Interviewer: What is the target here, and what are we starting from?

Designer: It is a SWIM-type domain-containing protein from an uncultured Caudovirales phage, possibly one domain of something larger. SWIM domains are generally zinc-binding modules. The binder is a nanobody, a single antibody domain.

Interviewer: Then here are the two sequences.
Target: MKGAPSMPDWRTLQLFLENDGVHEVEADSEDYQKMRCTCPMYKSGRRCKHMRYVRKRLEENGGTYSIQIPSEVADDVVVSAMKDPAVFRQFIIDHAKIEVIE
Starting nanobody: QVQLQESGGGLVQPGGSLRLSCAASGRIGGRVFMSWFRQAPGKEREFVATAIWNSGSTFYADSVQGRFTVSRDNAKNTVYLQMNSLKPEDTAVYYCAILEIDDDGGLYFYWGQGTQVTVSS

Co-folded model of the target and the binder:
Amino acid sequence: MKGAPSMPDWRTLQLFLENDGVHEVEADSEDYQKMRCTCPMYKSGRRCKHMRYVRKRLEENGGTYSIQIPSEVADDVVVSAMKDPAVFRQFIIDHAKIEVIE
Amino acid sequence: QVQLQESGGGLVQPGGSLRLSCAASGRIGGRVFMSWFRQAPGKEREFVATAIWNSGSTFYADSVQGRFTVSRDNAKNTVYLQMNSLKPEDTAVYYCAILEIDDDGGLYFYWGQGTQVTVSS
Repeated sequence: MKGAPSMPDWRTLQLFLENDGVHEVEADSEDYQKMRCTCPMYKSGRRCKHMRYVRKRLEENGGTYSIQIPSEVADDVVVSAMKDPAVFRQFIIDHAKIEVIE
Repeated sequence: QVQLQESGGGLVQPGGSLRLSCAASGRIGGRVFMSWFRQAPGKEREFVATAIWNSGSTFYADSVQGRFTVSRDNAKNTVYLQMNSLKPEDTAVYYCAILEIDDDGGLYFYWGQGTQVTVSS
């Protein structure tokens, strides 16, 4: 896909709320088998519960995964997010469902 | 699961016109934003236009307002970009993109492969 190299190298799949803040699982935009998490357990080189959750959902969904956005979000807000990667990230933080897992 | 097929790019003189097409295959449901982006050599990708599938509302970048028209054909799952009064600065690879928010709130973003538009004397 050399025609779209401006795509982010990593795509946010899911946000998680933990006691130390919000963490996210990301996948390589070209290969969803390559995932990473921002949590301390993953950064220390260990398997983390967030990655297991996302991999399980990815398998159940036939190889696709999507962050969840409330249907009430206004159209102009969505369009504004499409215009700029930084706005898109903030849009995700502001509107996406954040999972809490044990 | 949605695949996008772009067509209609080419070489055109300043002041000329081109019509790009983007056909979507696969099932599309929910809220759908059928959009065009472009990337010129040495520049970052930029938004060009979007058509909201259900309402028909359209939004444009300032640089193309009044010259470009986005439209859709719901029966063919196809979005069009009519480009008039083309200028050399419109030279870019044009990408079709679909942002979908499905009935469960899942957000999906699909890209086409791009089609070259060159505006040159």

Designer: Residues are numbered sequentially along each chain, not by an antibody scheme.

Interviewer: What does the site look like?

Designer: One part is helical and largely greasy: the target's Val78, Val79, Met82 and Phe88, with acidic Asp75 at one edge. Beside it runs a loop stretch from Thr64 to Ile69, which offers backbone as well as side chains. The starting nanobody reaches both with its three CDR loops and some framework residues. Every structure and every binding result we discuss is a computed prediction; nothing has been measured.

Interviewer: In the first round, Leu99 to His and Leu107 to Lys go in together. Does the pair make the binder stick better to the target?

Designer: No, predicted binding gets much worse, so the template stays as it is. In the template, the binder's Leu99 sits against the target's Val78 and Met82. Leu107 pairs backbone to backbone with Ile67 and rests on Ile69 and Phe88. The variant has no reliable modelled pose, so its new contacts can't be read. Probably a polar and a charged side chain suit these greasy surroundings poorly.

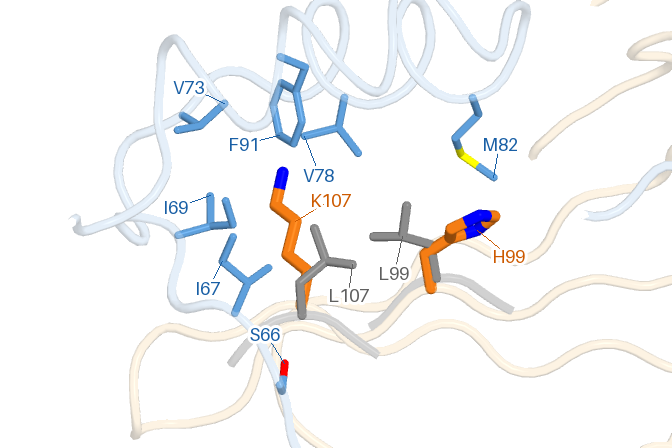
Binder substitutions Leu99 to His and Leu107 to Lys laid onto the earlier pose, old side chains gray and new ones orange, with target residues including Ile67, Ile69, Val78 and Met82 in blue. Each close-up shows one of several predicted models, with close polar atoms joined by dashes; the text counts only contacts that most of the models share.

Interviewer: Next, Leu99 to Lys with Gly105 to Ile. Would that variant be a stronger or a weaker candidate?

Designer: Weaker, and by a wide margin in the predictions; the template is kept. Leu99 has the same greasy neighbors as before, and Gly105 in CDR3 pairs through its backbone with the target's Ile69. Again the model settles on no trustworthy pose. Lysine's charge and isoleucine's bulk are both plausible culprits, and the round can't separate them.

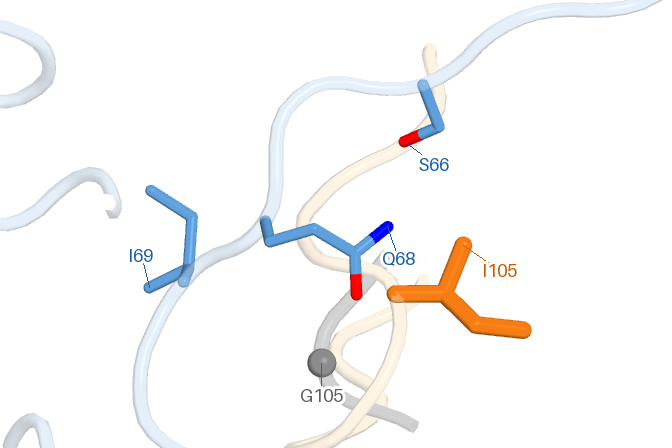
Binder substitution Gly105 to Ile laid onto the earlier pose, with the target's Ser66, Gln68 and Ile69.

Interviewer: I only have budget for variants that improve binding. Do Asp104 to Glu and Gly105 to Val qualify?

Designer: They don't; predicted binding goes down, though less drastically, and the template stands. Asp104 only grazes the target's Gln68, while Gly105 makes that backbone pairing with Ile69. No dependable pose emerges here either. My inference is that a branched side chain at 105 crowds the pairing, but the glutamate may contribute.

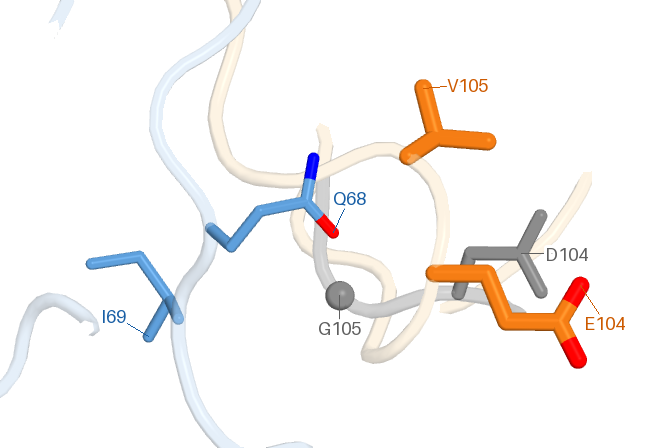
Binder substitutions Asp104 to Glu and Gly105 to Val laid onto the earlier pose, with the target's Gln68 and Ile69.

Interviewer: Are Ser35 to Ile and Gly106 to Ser likely to strengthen binding?

Designer: Probably neutral: the prediction is about level with the template, which we keep. Ser35, in CDR1, has only a light touch on the target's Met82, and isoleucine packs there properly. Ser106 keeps the glancing contacts glycine had with Ser66, Ile67 and Gln68. The backbone of the binder's Asp104 also gains a hydrogen bond to Gln68. The contacts don't explain why these gains bring no benefit.

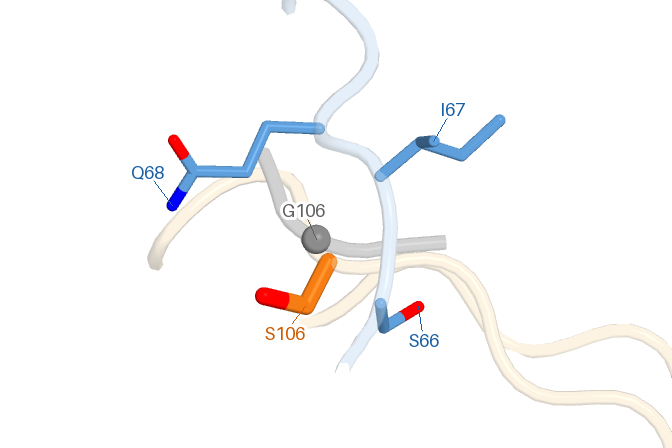
Binder substitution Gly106 to Ser, with the target's Ser66, Ile67 and Gln68.

Interviewer: Is the variant with Ser35 to Asn and Leu99 to Ala predicted to improve on the template?

Designer: Yes, a large predicted improvement, and it becomes the new template. Asn35 now packs on the target's Met82, while Ala99 keeps only a light touch there and gives up Val78. The pose shifts: the binder's Arg45 reaches Asp9 and Glu30, and Ile52 adds Val79. Perhaps the smaller alanine lets the nanobody settle differently, but the two substitutions share the credit.

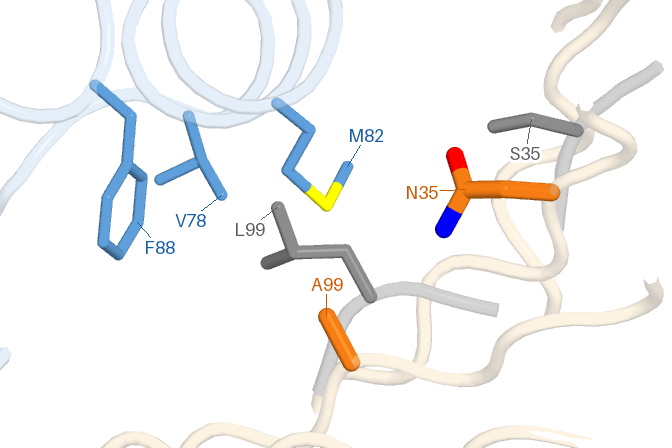
Binder substitutions Ser35 to Asn and Leu99 to Ala, with the target's Val78, Met82 and Phe88.

Interviewer: On that new template, do Gly105 to Tyr and Phe109 to His make the binder stick better?

Designer: No, much worse by prediction, so the template is unchanged. Gly105 still pairs with the target's Ile69, and Phe109 rests on Met82 and Phe88. The variant's pose is too uncertain to read. Tyrosine's bulk at 105 and histidine's polarity at 109 could each be at fault.

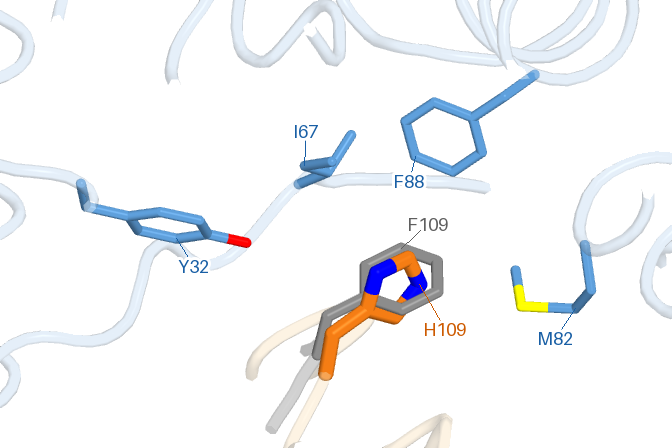
Binder substitution Phe109 to His, with the target's Tyr32, Ile67, Met82 and Phe88.

Interviewer: Phe33 to Ile with Gly106 to Ile: a stronger or a weaker candidate?

Designer: Much weaker, according to the model, and not carried forward. Phe33, in CDR1, covers the target's Asp75, Val78, Val79 and Met82; isoleucine keeps all but Met82. Ile106 gains packing on Gln68. Yet the pose shifts, and the binder's Arg45, Phe59 and Ile101 each lose a contact. Isoleucine is smaller than phenylalanine, which may leave the helix less well covered.

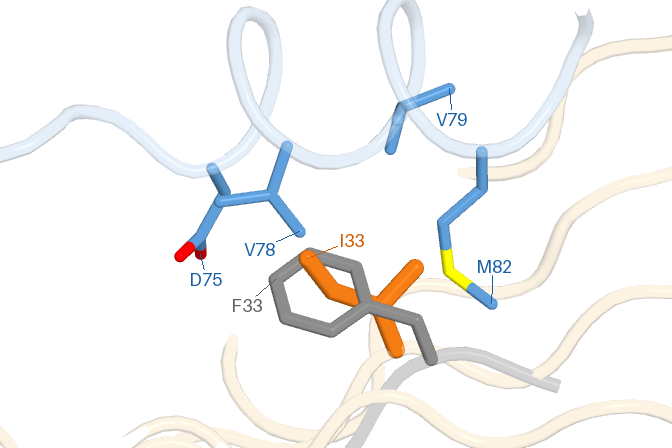
Binder substitution Phe33 to Ile, with the target's Asp75, Val78, Val79 and Met82.

Interviewer: Do Ala99 to Arg and Tyr110 to Trp qualify for my budget?

Designer: They don't; predicted binding drops sharply and the template remains. Ala99 lightly touches the target's Met82, and Tyr110 packs on Thr64. With both replaced, no pose can be trusted. A long, charged arginine is probably a poor neighbor for Met82, though the tryptophan isn't cleared.

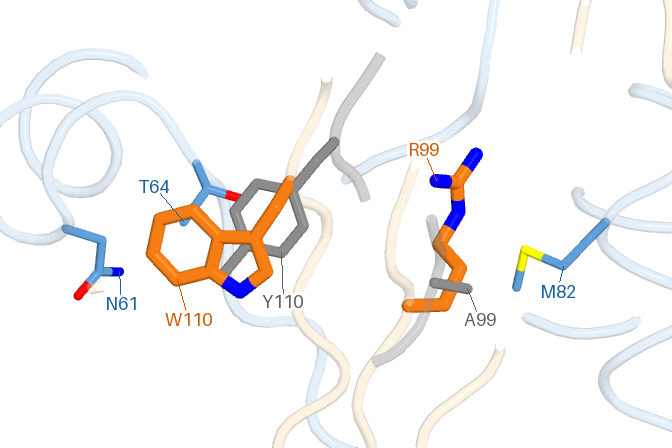
Binder substitutions Ala99 to Arg and Tyr110 to Trp, with the target's Asn61, Thr64 and Met82.

Interviewer: Are Phe33 to Tyr and Ile52 to Glu likely to strengthen binding?

Designer: No, the pair is expected to weaken it badly, so we keep the template. Tyr33 holds the packing on the target's Asp75, Val78 and Val79 and even adds a hydrogen bond to Asp75, but it loses Met82. Ile52, in CDR2, packs on Asp75 and Val79; Glu52 instead sets a negative charge near Asp75's own. That repulsion is the likeliest reason.

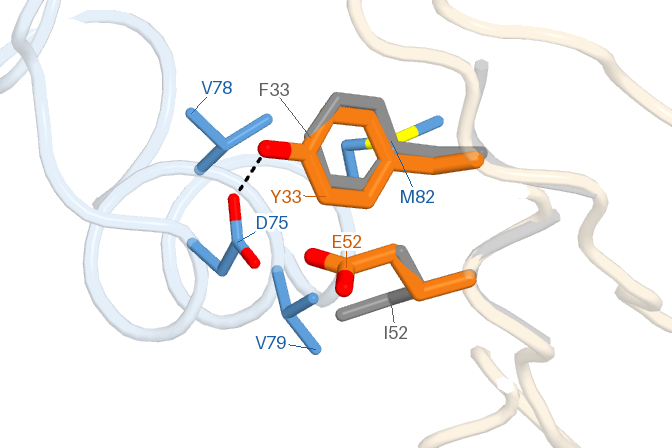
Binder substitutions Phe33 to Tyr and Ile52 to Glu, with the target's Asp75, Val78, Val79 and Met82.

Interviewer: Is the Arg31 to Gly, Phe109 to Val variant predicted to beat the template?

Designer: No, it is a large step backward in the predictions, and the template holds. The side chain of Arg31, in CDR1, forms a salt bridge with the target's Asp75 and hydrogen bonds to the backbone of Ser71 and Val73. Phe109 packs on Met82 and Phe88. The new pose is unreliable, but glycine has no side chain to replace any of arginine's bonds.

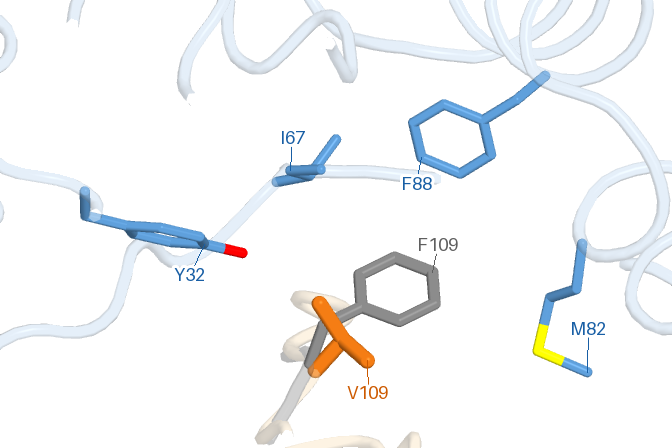
Binder substitution Phe109 to Val laid onto the earlier pose, with the target's Tyr32, Ile67, Met82 and Phe88.

Interviewer: Do Gly105 to Tyr and Leu107 to Gln make the binder stick better?

Designer: No, predicted binding is far worse, and the template stays. Both positions pair through backbone with the target, Gly105 with Ile69 and Leu107 with Ile67, and Leu107 also packs on both isoleucines. No firm pose comes back. Glutamine is polar where leucine was greasy, which may hurt, alongside the bulk at 105.

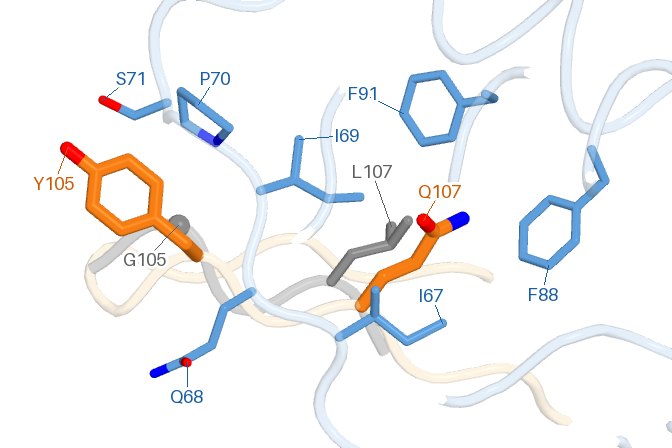
Binder substitutions Gly105 to Tyr and Leu107 to Gln, with target residues including Ile67, Gln68, Ile69 and Phe88.

Interviewer: Leu107 to Ala with Tyr110 to Thr: stronger or weaker?

Designer: Much weaker, as modelled, and set aside. Ala107 pairs with the target's Gln68 and Ile69 rather than Ile67, and packs only on Ile69. Thr110 keeps Thr64 and gains a hydrogen bond to Ser66. The pose shifts, leaving the binder's Arg45 near the target's Arg11, like charge facing like. Alanine's small side chain probably can't fill leucine's place.

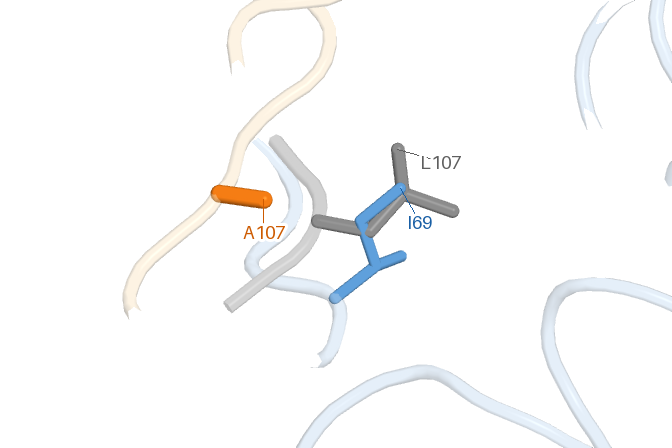
Binder substitution Leu107 to Ala, the old binder laid onto the new pose, with the target's Ile69.

Interviewer: Do Ala99 to Ser and Gly106 to Ala qualify?

Designer: They don't; the predicted loss is large and the template is unchanged. Ser99 actually packs on the target's Met82, and Ala106 keeps glycine's light contacts with Ser66, Ile67 and Gln68. Elsewhere, the binder's Asn35 comes off Met82, and Tyr108 loses Tyr65 and its hydrogen bond to Ser66. Those losses fit the result, but not which substitution causes them.

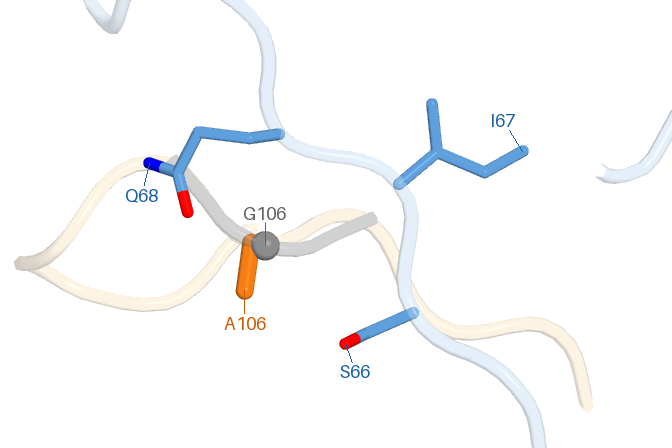
Binder substitution Gly106 to Ala, with the target's Ser66, Ile67 and Gln68.

Interviewer: Are Tyr108 to Asn and Phe109 to Ile likely to strengthen binding?

Designer: Yes, by a wide predicted margin, and this pair joins the template. Asn108 keeps the hydrogen bond and packing on the target's Ser66 but leaves Tyr65. Ile109 still packs on Met82 and Phe88, and its backbone gains a hydrogen bond to Thr64. Leu107 also reaches Phe91, though Phe33 comes off Met82. Isoleucine plausibly works because it stays greasy while being smaller; how the credit divides is unknown.

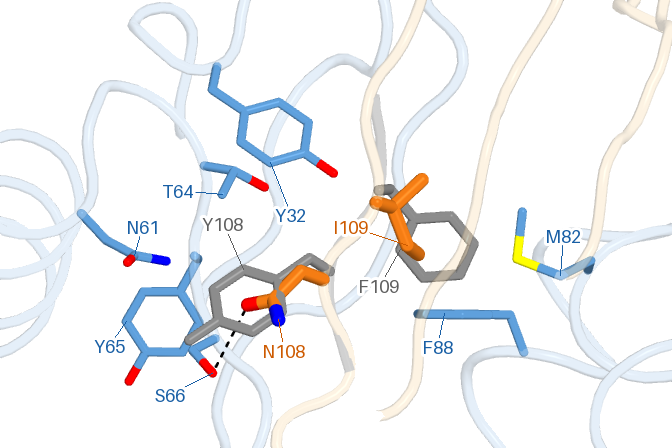
Binder substitutions Tyr108 to Asn and Phe109 to Ile, with target residues including Thr64, Ser66, Met82 and Phe88.

Interviewer: Does the variant with Arg31 to Pro and Phe33 to Met look like an improvement on this template?

Designer: No, a big step backward by prediction, so it goes no further. Pro31 has no steady contact, so the salt bridge to the target's Asp75 and the bonds to the backbone of Ser71 and Val73 disappear. Met33 keeps phenylalanine's neighbors, Asp75, Val78 and Val79. The pose shifts too. Losing arginine's charge is the plainest explanation, though methionine's part is untested.

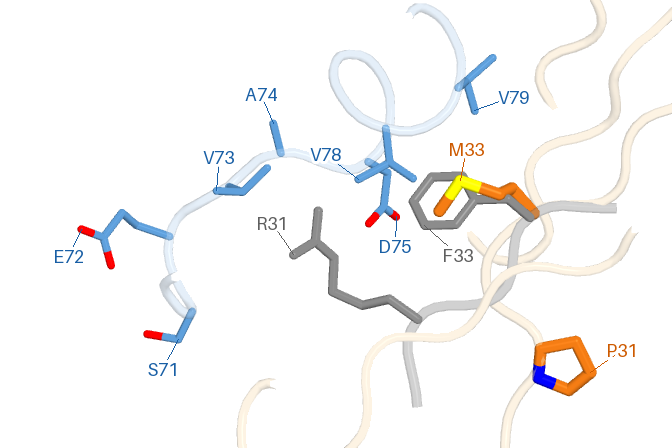
Binder substitutions Arg31 to Pro and Phe33 to Met, with target residues including Ser71, Val73, Asp75 and Val78.

Interviewer: Do Gly105 to Thr and Ile109 to Ser make the binder stick better?

Designer: No, predicted binding gets worse, and the template stays. Thr105 swaps the two-way backbone pairing with the target's Ile69 for a backbone hydrogen bond to Gln68. Ser109 keeps the backbone bond to Thr64 but loses Met82 and Phe88, likely because serine is too small and polar to replace isoleucine there.

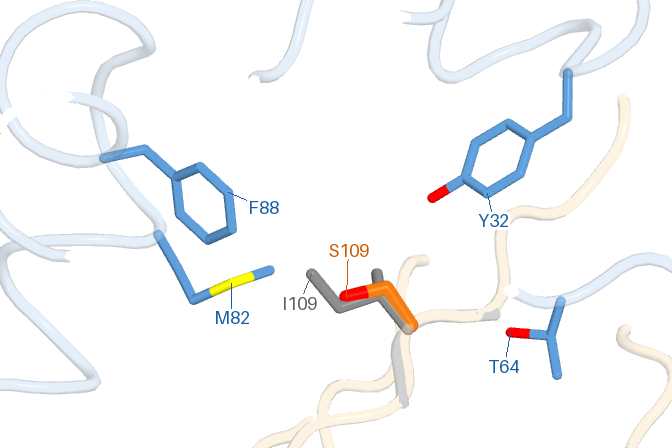
Binder substitution Ile109 to Ser, with the target's Tyr32, Thr64, Met82 and Phe88.

Interviewer: Arg31 to Ile with Ile109 to Met: a stronger or a weaker candidate?

Designer: Far weaker in the predictions, and not adopted. Ile31 finds no steady contact, and it cannot form arginine's salt bridge with the target's Asp75. The nanobody lands in a different pose altogether, with Met109 against Leu17 and Gly21 instead of Met82 and Phe88. Either substitution could be behind the move.

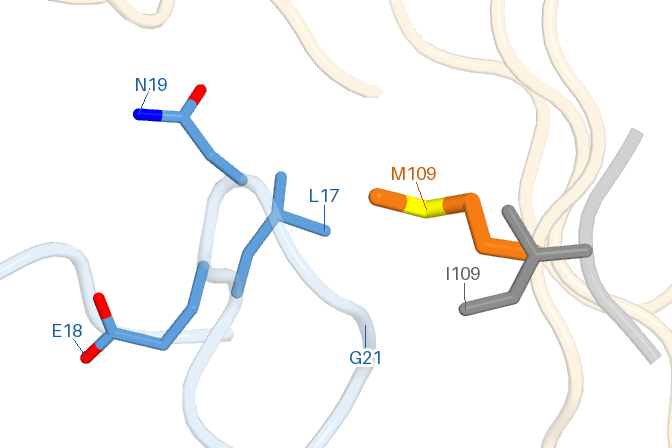
Binder substitution Ile109 to Met, the old binder laid onto the new pose, with the target's Leu17, Glu18, Asn19 and Gly21.

Interviewer: And do Asn35 to Arg and Ile52 to Ser qualify?

Designer: They don't; predicted binding falls steeply, and the template is kept. Arg35 packs on the target's Met82 and Lys83, and the binder's Arg45 gains a salt bridge with Asp9. Against that, Ser52 barely meets Asp75 and loses Val79, and Gln39, Phe59 and Leu107 each give up a contact. A positive charge beside Lys83 may be unwelcome, and serine offers little greasy surface.

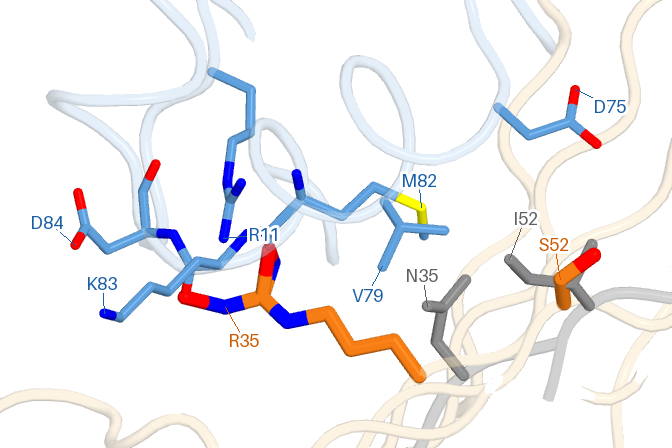
Binder substitutions Asn35 to Arg and Ile52 to Ser, with target residues including Asp75, Val79, Met82 and Lys83.

Interviewer: So where does that leave us?

Designer: The best design overall is the template carrying Ser35 to Asn, Leu99 to Ala, Tyr108 to Asn and Phe109 to Ile. It is predicted to bind far better than the start, with a confidently modelled interface.
Final design: QVQLQESGGGLVQPGGSLRLSCAASGRIGGRVFMNWFRQAPGKEREFVATAIWNSGSTFYADSVQGRFTVSRDNAKNTVYLQMNSLKPEDTAVYYCAIAEIDDDGGLNIYWGQGTQVTVSS

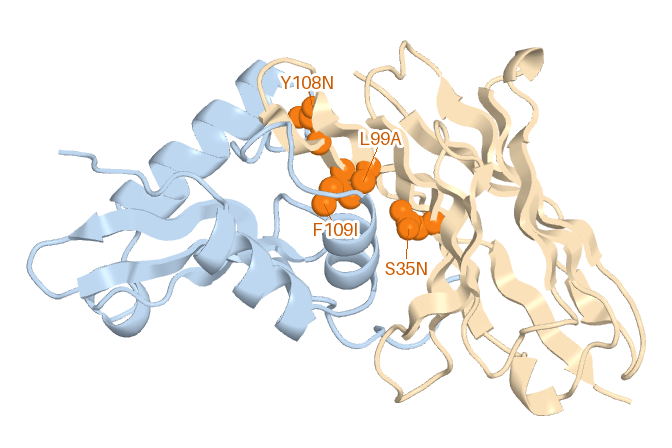
The whole final complex, target pale blue and binder pale orange, with the side chains that differ from the start as orange spheres.

Interviewer: What does this target want from a binder?

Designer: The predictions favor arginine at 31, whose charge answers the target's Asp75; glycine, proline and isoleucine all accompany large losses. They favor a greasy residue at 52, where glutamate and serine both do badly, and phenylalanine at 33, though every alternative there is tested alongside another change.

In CDR3, keep glycine at 105: every replacement comes with a loss, whatever its partner. Keep leucine at 107, where it pairs with Ile67 and packs among Ile69, Phe88 and Phe91. Position 109 wants a greasy side chain that fits against Met82 and Phe88. Isoleucine does best, histidine and serine look poor, and valine and methionine remain unclear because Arg31 is lost in the same rounds.

At 99, small alanine is favored over charged or polar choices, and asparagine suits 35 and 108, though each arrives with a partner. Above all, avoid negative charge near Asp75, bulk at 105, and polar groups facing the greasy helix.